Side-chain swaps in an antibody Fv designed against EutL

The target is the Escherichia coli microcompartment shell protein EutL (its circularly permuted BMC domain): QWANDAQDTAFLAHVVSRTGSYLSSTAGITLGDPMAYLVAPPLEATYGIDAALKSADVQLATYVPPPSETNYSAAFLTGSQAACKAACNAFTDAVLEIARNP

The starting Fv, numbered sequentially along each chain: VH: QVQLQQSGPRLVRPSQTLSLTCAISGDSISSSRSLWSWIRQSPSRGLEWLGRTLLGEQWIDDYAVSVKSRITVNPDTSRNQFTLQLNSVTPEDTALYYCARNYRNIAVLFRAFAYWGQGTLVTVSS VL: QSALTQPASVSGSPGQSITISCTGTSSDVGEDAFFSWYQQHPDKAPKVLLYEDILRPSGVSSRFSGSKSGNTASLTISGLQAEDQADYHCSSYEDDDVPVFGGGTKLTVL

A model of the two together, with the target as the first chain:
Amino acid sequence: QWANDAQDTAFLAHVVSRTGSYLSSTAGITLGDPMAYLVAPPLEATYGIDAALKSADVQLATYVPPPSETNYSAAFLTGSQAACKAACNAFTDAVLEIARNP
Amino acid sequence: QVQLQQSGPRLVRPSQTLSLTCAISGDSISSSRSLWSWIRQSPSRGLEWLGRTLLGEQWIDDYAVSVKSRITVNPDTSRNQFTLQLNSVTPEDTALYYCARNYRNIAVLFRAFAYWGQGTLVTVSS
Amino acid sequence: QSALTQPASVSGSPGQSITISCTGTSSDVGEDAFFSWYQQHPDKAPKVLLYEDILRPSGVSSRFSGSKSGNTASLTISGLQAEDQADYHCSSYEDDDVPVFGGGTKLTVL
């Protein structure tokens, strides 16, 4: 699920139901396991990832801090499909809260 | 700057093996998060992803179901290149063949093909 | 062709906006799928216009924009120019991170 803040900046919270060879290797996740993929600018990402980890039974598999090619931070979380979905929802809610209350 | 330079024969006879090479400059074939792919294009089927190789703990190969029994993609770290071998070709394998690398940035989840070779038109004919 | 469906052709006049659709035809290319778009001029390799449904690489004009609704992605070209005449390909992936392409759309600028 994509969302934009007011500045053409996107953030992403996405569930991969079953990781293949590329995503599992890249994220450090067992082949076939579910994954939550979270992307946002650094401040939003820090807050949103923390919210996701607190709100769902997921574990942080990989964190990509800035600087990156896109000036975004990213995280790969793993758990059941349902837990990954809950994590994505919590991340999205947290990121949107920052946009409303800077 | 990343460049992909293709080479290989342009005419292959039916039942033989089509073999193409993609030489890499400005990058290493062993770079992490790189998917080294072969894609072909024909008027009847459009763009068709054939397969790829990537380096995890070991080299991992993924192939399209349609060609899986006939295809091999091989990395060559010493020459910084990778090859396509497609066995038992028929005239239906006539196509413009490209090698390609995805965006490597982890934040680009869906591996758009950022760099492409110049293309090699391969004709399979008697 | 089987996994992603695009119209075979579209046309428009200079200055108009046009939209090219790309629809996933299996459950594996559905609400979880993200799409890329490529522009291809004759005798040239495809070039990325959009990735992750809506993001533009550096150097791609803001006249190109993307959207997605359900399992249908859309590429919109505003302010159509003669140089936009080209083939346009959508791409996504199925389970196991395997990429797939649509059949392509030929854009004619009248």

All structures and outcomes here are computed predictions, and none has been measured in the laboratory.

1. Q: Heavy-chain Leu35 rests on target Tyr22 and light-chain Asp53 on target Trp2, while heavy-chain Asn105 and light-chain Asp96 only graze the target. Would ordering heavy-chain Leu35Ala/Asn105Gly with light-chain Asp53Gly/Asp96Asn give me a better predicted binder? A: No, an equivalent one is predicted, so the starting design remains the baseline. Light-chain Asn96 hydrogen-bonds to the backbone of target Arg18, and in a shifted pose heavy-chain Arg52 meets target Tyr22, perhaps making up for the trimmed side chains.

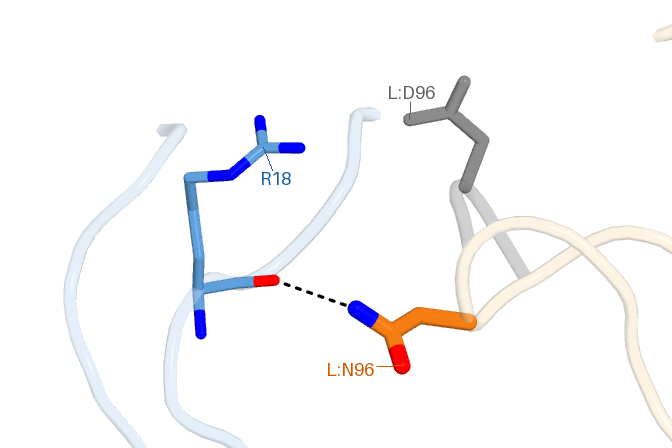
Light-chain Asp96Asn near target Arg18, with the old binder overlaid on the new pose, the old side chain gray, the new one orange and the target blue. Only one of the repeated predictions is pictured each time, with dashes for its possible hydrogen bonds; a bond that most other predictions lack is treated as absent in the text.

2. Q: Heavy-chain Leu54 lies against target Tyr22, and heavy-chain Leu109 against target Leu23 and Tyr37. What's the verdict on heavy-chain Leu54Phe/Asn105Gly/Leu109Ser with light-chain Asp96Asn? A: Neutral. Predicted binding is essentially unchanged. The binder shifts, putting heavy-chain Phe54 on target Ser21, while heavy-chain Ser109 hydrogen-bonds to target Tyr22 and light-chain Asn96 to target His14. These polar gains may balance the lost hydrophobic contact.

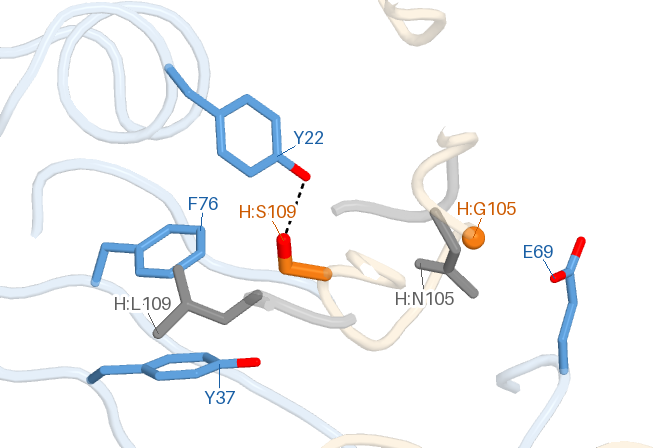
Heavy-chain Leu109Ser/Asn105Gly overlaid on the new pose, with target Tyr22, Tyr37, Glu69 and Phe76.

3. Q: Is predicted binding lost with heavy-chain Leu109Asn alone, replacing the leucine that touches target Leu23 and Tyr37? A: No, it's preserved in the prediction. The leucine seems dispensable, but the variant cannot be placed reliably, so contacts offer no explanation.

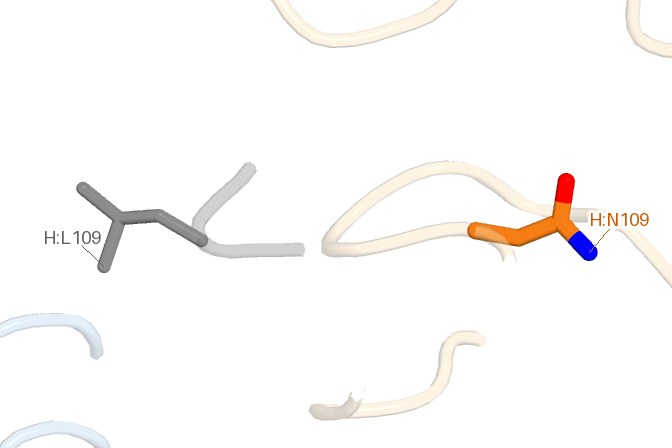
Heavy-chain Leu109Asn overlaid on the new pose, with no target residue near enough to draw.

4. Q: Heavy-chain Arg33, in CDR-H1, brushes target Tyr22. How does predicted affinity change with Arg33Asp? A: Predicted affinity holds steady. The aspartate just reaches target Thr26, and the pose moves, giving CDR-H3 contacts with target Val64, Glu69 and Thr70 at the cost of packing on target Tyr22. Charge here appears to matter little.

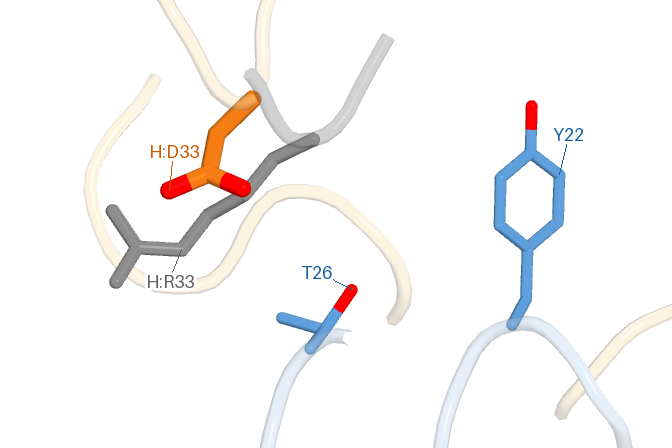
Heavy-chain Arg33Asp with target Tyr22 and Thr26.

5. Q: Heavy-chain Arg33 and Leu54 sit by target Tyr22, and heavy-chain Val108 and Leu109 by target Tyr37. Is the heavy-chain Arg33Gly/Leu54Phe/Val108Gly/Leu109Ser variant expected to bind less well than the baseline? A: No, it is predicted to bind far better, and it becomes the baseline. The backbones of heavy-chain Gly33 and Gly108 hydrogen-bond to target Tyr22 and Tyr37, respectively. In the shifted pose, heavy-chain Phe54 covers target Ser21 and Tyr22, and heavy-chain Phe110 meets target Tyr22 and Leu23. The glycines plausibly let the backbone approach both tyrosines, though no single swap can take the credit.

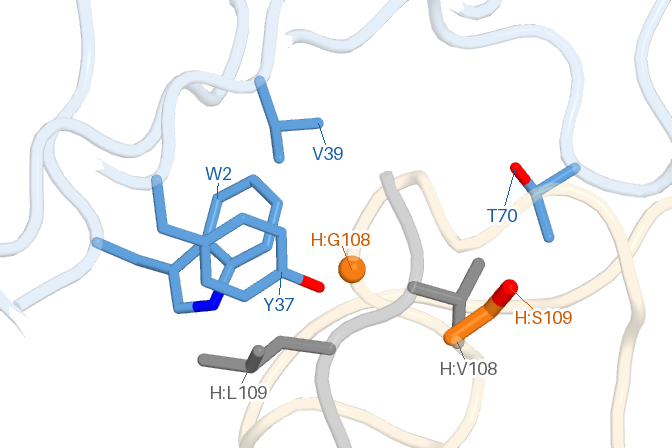
Heavy-chain Leu109Ser/Val108Gly overlaid on the new pose, with target Trp2, Tyr37, Val39 and Thr70.

6. Q: Heavy-chain Ser109 lightly touches target Tyr37 and Thr70. Could you check for my supervisor whether the Ser109Ile version is a better predicted binder than the baseline? A: No, it's modelled as slightly poorer. Isoleucine packs against target Tyr37, but hydrogen bonds from heavy-chain Ile106 to that tyrosine and from heavy-chain Asp62 to target Ser21 disappear. The branched bulk may displace its neighbours.

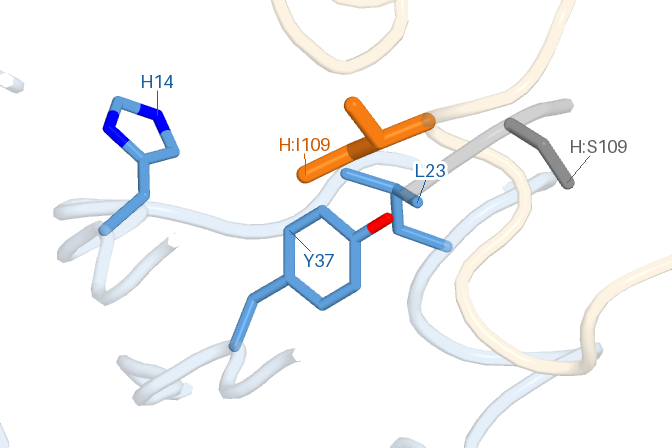
Heavy-chain Ser109Ile overlaid on the new pose, with target His14, Leu23 and Tyr37.

7. Q: Heavy-chain Arg104, Asn105 and Gly108 contact target Glu69, Ser68 and Tyr37, respectively, and light-chain Glu31 grazes target Gln1. Would ordering heavy-chain Arg104Gly/Asn105His/Gly108Ala with light-chain Glu31Asp give me a better predicted binder? A: No, an equivalent one is expected. The hydrogen bonds to target Glu69 and Tyr37 survive, probably because they use the binder's backbone. Heavy-chain Ala108 finds room against target Trp2 and Tyr72.

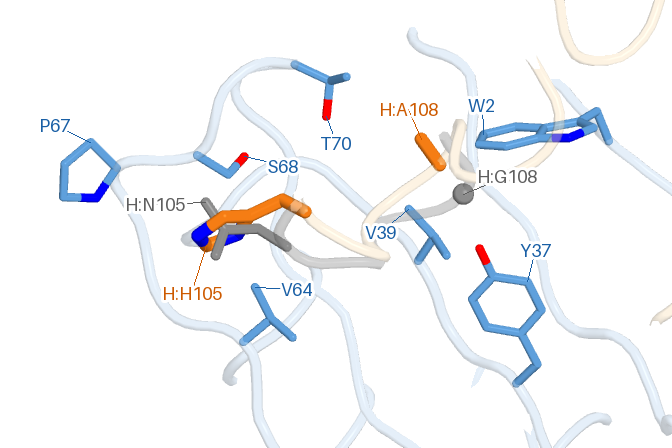
Heavy-chain Asn105His/Gly108Ala with target Trp2, Tyr37, Val64 and Ser68.

8. Q: Heavy-chain Arg101 forms a salt bridge with target Glu69, and heavy-chain Asn105 touches target Ser68. Light-chain Glu52 and Asp95 hydrogen-bond to target Trp2 and His14, respectively. What's the verdict on heavy-chain Arg101Asn/Asn105Tyr with light-chain Glu52Val/Asp95Thr? A: Unfavourable, with weaker predicted binding. Heavy-chain Tyr105 spreads over target Val64, Ser68 and Glu69, but the salt bridge and the bond to target His14 are gone. Extra packing apparently fails to replace these polar links.

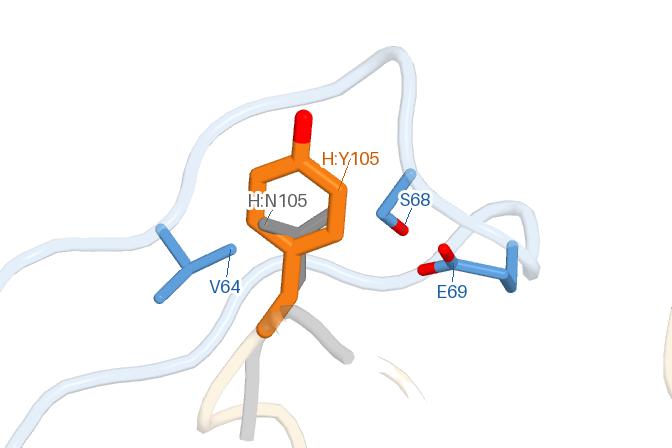
Heavy-chain Asn105Tyr with target Val64, Ser68 and Glu69.

9. Q: Heavy-chain Ile106 nestles against target Thr62, Val64 and Phe76, with its backbone bonded to target Tyr37. Is predicted binding lost with Ile106Tyr? A: No, the model has it preserved. Tyrosine keeps the backbone bond and most of the packing, and also reaches target Tyr22 and Thr26. Either large side chain seems to serve.

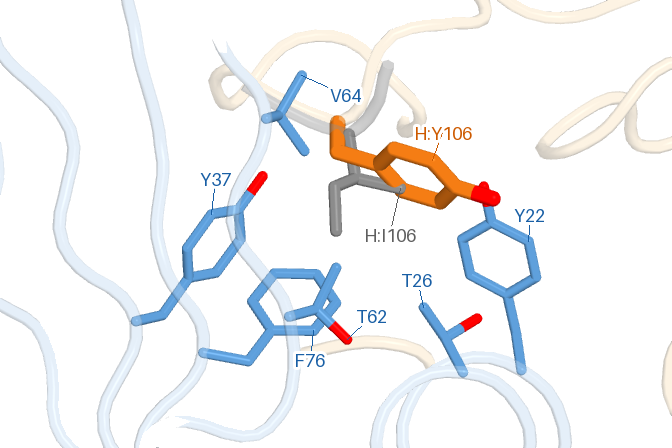
Heavy-chain Ile106Tyr with target Tyr22, Thr26, Tyr37, Val64 and Phe76.

10. Q: Beyond heavy-chain Ile106 and its patch, heavy-chain Ala107 touches target Tyr72, and heavy-chain Phe110 target Tyr22, Leu23 and Tyr37. Light-chain Glu52 bonds to target Trp2. How does predicted affinity change with heavy-chain Ile106Leu/Ala107Asp/Phe110Lys and light-chain Glu52Ile? A: Predicted affinity falls sharply. No reliable pose emerges. Putting charges against aromatic and aliphatic surfaces is a likely cause, though this step does not isolate it.

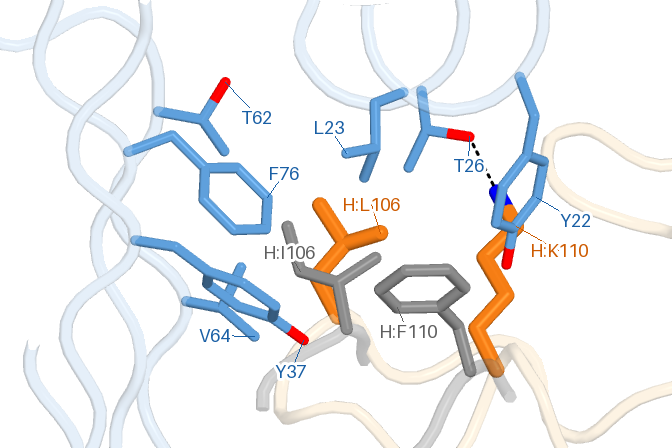
Heavy-chain Ile106Leu/Phe110Lys with target Tyr22, Leu23, Tyr37 and Phe76.

11. Q: Heavy-chain Leu35 touches target Tyr22, and heavy-chain Arg111 skims target Tyr37. Light-chain Leu55 lies on target Trp2 and Tyr72, while light-chain Phe35 has no lasting contact. Is the variant with heavy-chain Leu35Ala/Arg111Phe and light-chain Phe35Val/Leu55Phe expected to bind less well than the baseline? A: No, about as well in the model. Heavy-chain Ala35 still reaches target Tyr22, and light-chain Phe55 trades target Trp2 for a patch including target Ala10, Leu12 and Val39. Losses elsewhere, including a hydrogen bond to target Ser21, may offset the broader packing.

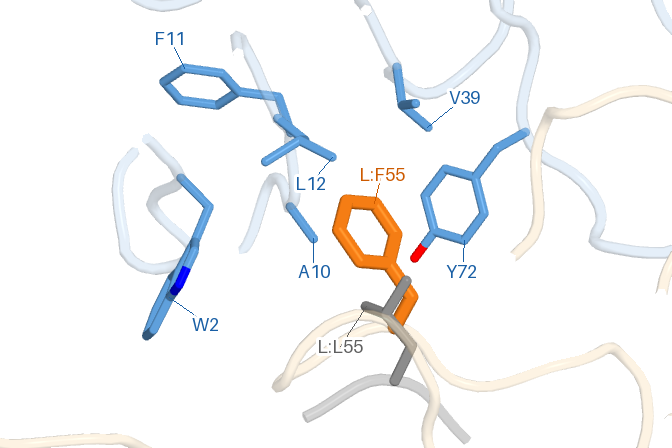
Light-chain Leu55Phe with target Trp2, Ala10, Phe11, Leu12, Val39 and Tyr72.

12. Q: Heavy-chain Phe54 covers target Ser21 and Tyr22, heavy-chain Asn105 meets target Ser68, and heavy-chain Ser109 and Arg111 graze target Tyr37. Could you help me check whether heavy-chain Phe54Ile/Asn105Asp/Ser109Leu/Arg111Ile makes a better predicted binder? A: No, it's predicted to be far poorer. The pose shifts, heavy-chain Ile54 loses contact, and hydrogen bonds to target Ser21, Tyr22 and Tyr37 break. Heavy-chain Asp105 bonds to target Ser68 and Thr70 but sits close to the like charge of target Glu69. Both repulsion and the lost contacts may contribute.

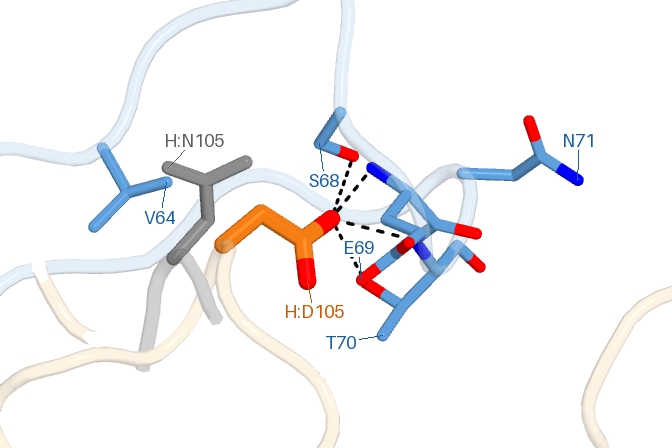
Heavy-chain Asn105Asp with target Ser68, Glu69 and Thr70.

13. Q: Light-chain Asp96, in CDR-L3, hydrogen-bonds to the backbone of target Gly20, Tyr22 and Leu23. Would ordering Asp96Glu give me a better predicted binder? A: No, a worse one is predicted. Glutamate touches target Leu23 but loses those bonds, and a new salt bridge from light-chain Asp97 to target Arg18 does not rescue it. Aspartate probably caps the start of the target helix, a job for which glutamate seems too long.

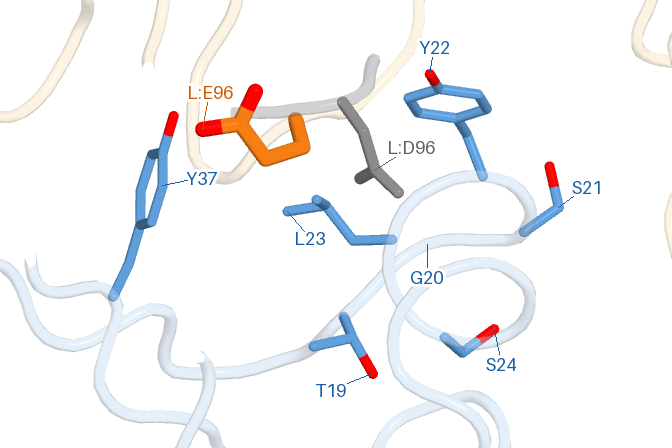
Light-chain Asp96Glu with target Gly20, Ser21, Tyr22 and Leu23.

14. Q: The backbone of heavy-chain Arg104 hydrogen-bonds to target Glu69. What's the verdict on Arg104Tyr? A: Favourable: predicted binding improves slightly, and this becomes the baseline. The tyrosine itself makes no stable contact. Heavy-chain Ile106 moves from target Tyr37, Val64 and Phe76 to target Pro67, and light-chain Phe34 reaches target Tyr37. The benefit may be indirect, and the contacts do not clearly explain it.

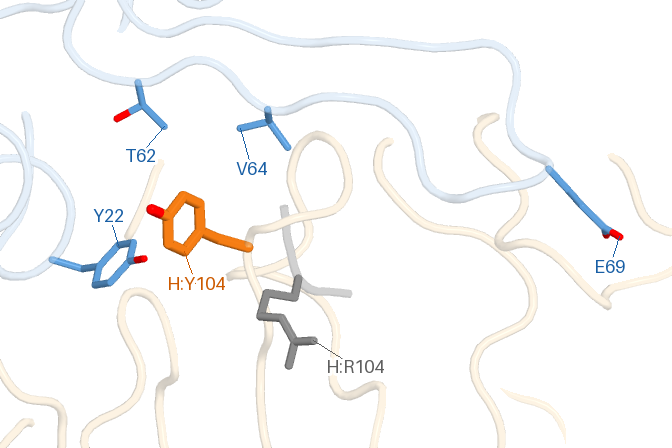
Heavy-chain Arg104Tyr with target Tyr22, Thr62, Val64 and Glu69.

15. Q: Heavy-chain Phe54 and light-chain Asp96 hold the helix around target Tyr22. Light-chain Glu52 bonds to target Trp2 and Tyr37, while light-chain Pro57 has no steady partner. Is predicted binding lost with heavy-chain Phe54Gln and light-chain Glu52Ile/Pro57Thr/Asp96His? A: Yes, predicted binding declines steeply. The pose is too uncertain to read. Removing an aromatic contact and two hydrogen-bonding carboxylates together is a plausible cause.

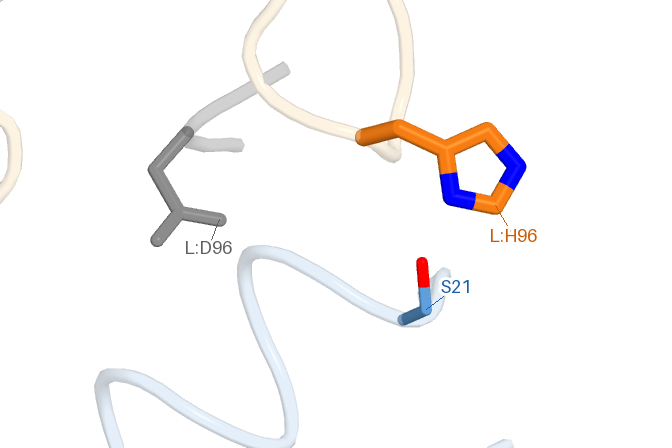
Light-chain Asp96His overlaid on the new pose, with target Ser21.

16. Q: Heavy-chain Tyr103 and Tyr104 lack stable contacts, heavy-chain Asn105 brushes target Val64 and Pro65, and heavy-chain Ile106 rests on target Pro67. How does predicted affinity change with heavy-chain Tyr103Gly/Tyr104Gly/Asn105Gly/Ile106Tyr? A: Predicted affinity rises, making this the baseline. Heavy-chain Tyr106 lies on target Pro67, and light-chain Asp97 gains contact with target Gly20 and Tyr22, bonding to the latter's backbone. The glycines add no contacts, so shedding idle side chains may help the loop settle, but the swaps' effects cannot be separated.

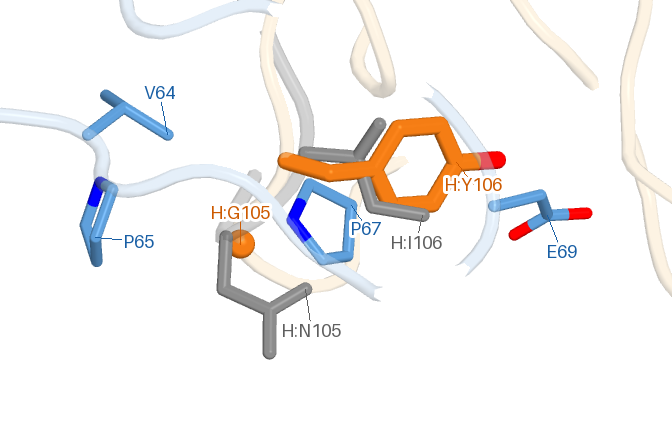
Heavy-chain Ile106Tyr/Asn105Gly with target Val64, Pro65, Pro67 and Glu69.

17. Q: Light-chain Asp32, in CDR-L1, leans on target His14. Is the Asp32Asn variant expected to bind less well than the baseline? A: No, just as well by prediction. Asparagine hardly reaches the histidine, while other light-chain residues pick up target Gln1 and Thr70. The charge seems unnecessary here.

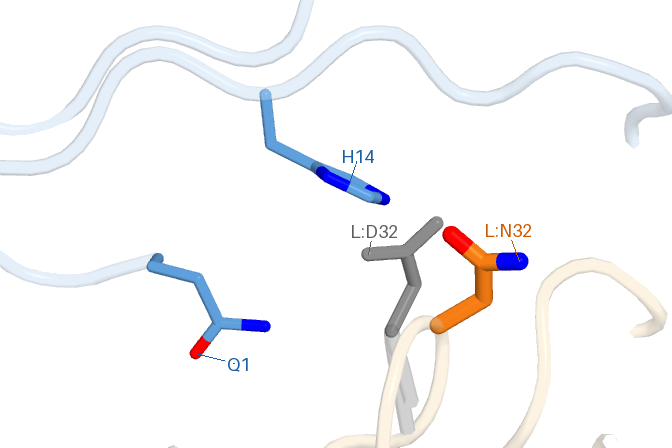
Light-chain Asp32Asn with target Gln1 and His14.

18. Q: Heavy-chain Gly105 skims target Val64 and Pro65, and heavy-chain Gly108 target Tyr37. Light-chain Glu31 grazes target Gln1, and light-chain Asp32 touches target His14. My supervisor asks: is heavy-chain Gly105Asn/Gly108Tyr with light-chain Glu31Thr/Asp32Thr a better predicted binder than the baseline? A: No, it's computed to be much poorer. The pose shifts, heavy-chain Tyr108 bonds to target Glu69, and neither threonine holds a contact. Heavy-chain Tyr106 leaves target Pro67, and light-chain Phe34 leaves target Tyr37. A ring may not fit where the glycine sits beside target Tyr37, although the other swaps could share the blame.

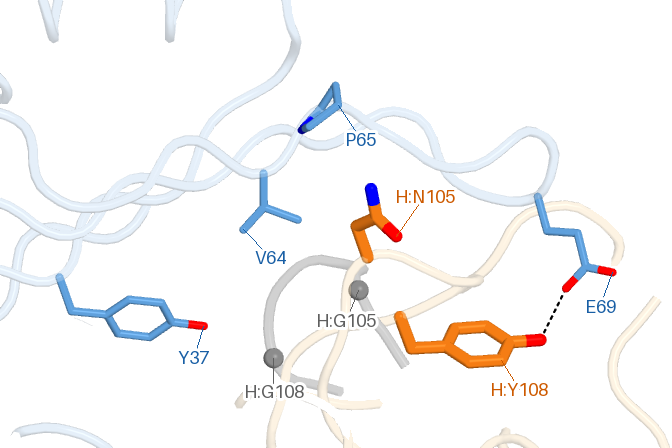
Heavy-chain Gly105Asn/Gly108Tyr with target Tyr37, Val64, Pro65 and Glu69.

The best design comes from steps 5, 14 and 16 and carries heavy-chain Arg33Gly/Leu54Phe/Tyr103Gly/Arg104Gly/Asn105Gly/Ile106Tyr/Val108Gly/Leu109Ser, with the light chain unchanged. It is predicted to bind far better than the start, through a confidently modelled interface.

Its sequence: VH: QVQLQQSGPRLVRPSQTLSLTCAISGDSISSSGSLWSWIRQSPSRGLEWLGRTFLGEQWIDDYAVSVKSRITVNPDTSRNQFTLQLNSVTPEDTALYYCARNGGGYAGSFRAFAYWGQGTLVTVSS VL: QSALTQPASVSGSPGQSITISCTGTSSDVGEDAFFSWYQQHPDKAPKVLLYEDILRPSGVSSRFSGSKSGNTASLTISGLQAEDQADYHCSSYEDDDVPVFGGGTKLTVL

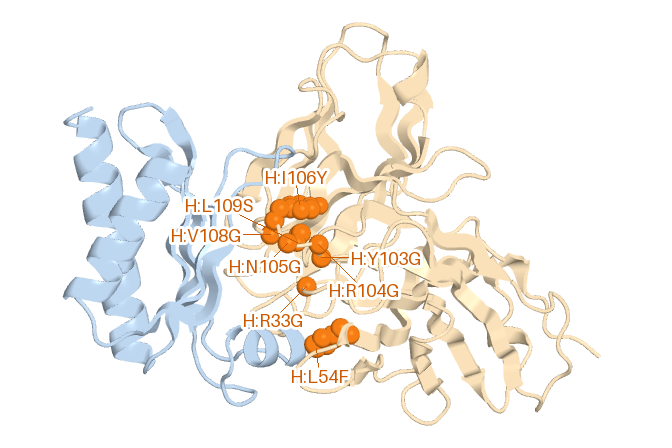
The final complex, with the target pale blue, the binder pale orange and side chains that differ from the start as orange spheres.

Against EutL, the predictions favour enclosing the helix start at target Ser21, Tyr22 and Leu23. Heavy-chain Phe54, Phe110 and Leu35 supply hydrophobic packing there, heavy-chain Gly33 offers its backbone, and heavy-chain Arg52 and Asp62 hydrogen-bond to the serine. A short CDR-L3 carboxylate meets the helix backbone: light-chain Asp96 in intermediate models and Asp97 in the final one.

Elsewhere, the favoured design sets aromatic light-chain Phe34 against target Leu12, His14 and Tyr37, and light-chain residues 52 to 55 around target Trp2, with light-chain Glu52 also bonding to target Tyr37. In CDR-H3, the predictions favour mostly small residues: glycines at heavy-chain 103 to 105 and 108, serine at 109 and alanine at 107 against target Tyr72, with heavy-chain Tyr106 on target Pro67.

Single swaps argue against lengthening light-chain Asp96 and, mildly, against isoleucine at heavy-chain 109. With less certainty, grouped swaps argue against charges at heavy-chain 107 and 110, an acid beside target Glu69, a large ring at heavy-chain 108, and giving up heavy-chain Phe54, heavy-chain Arg101 or light-chain Glu52.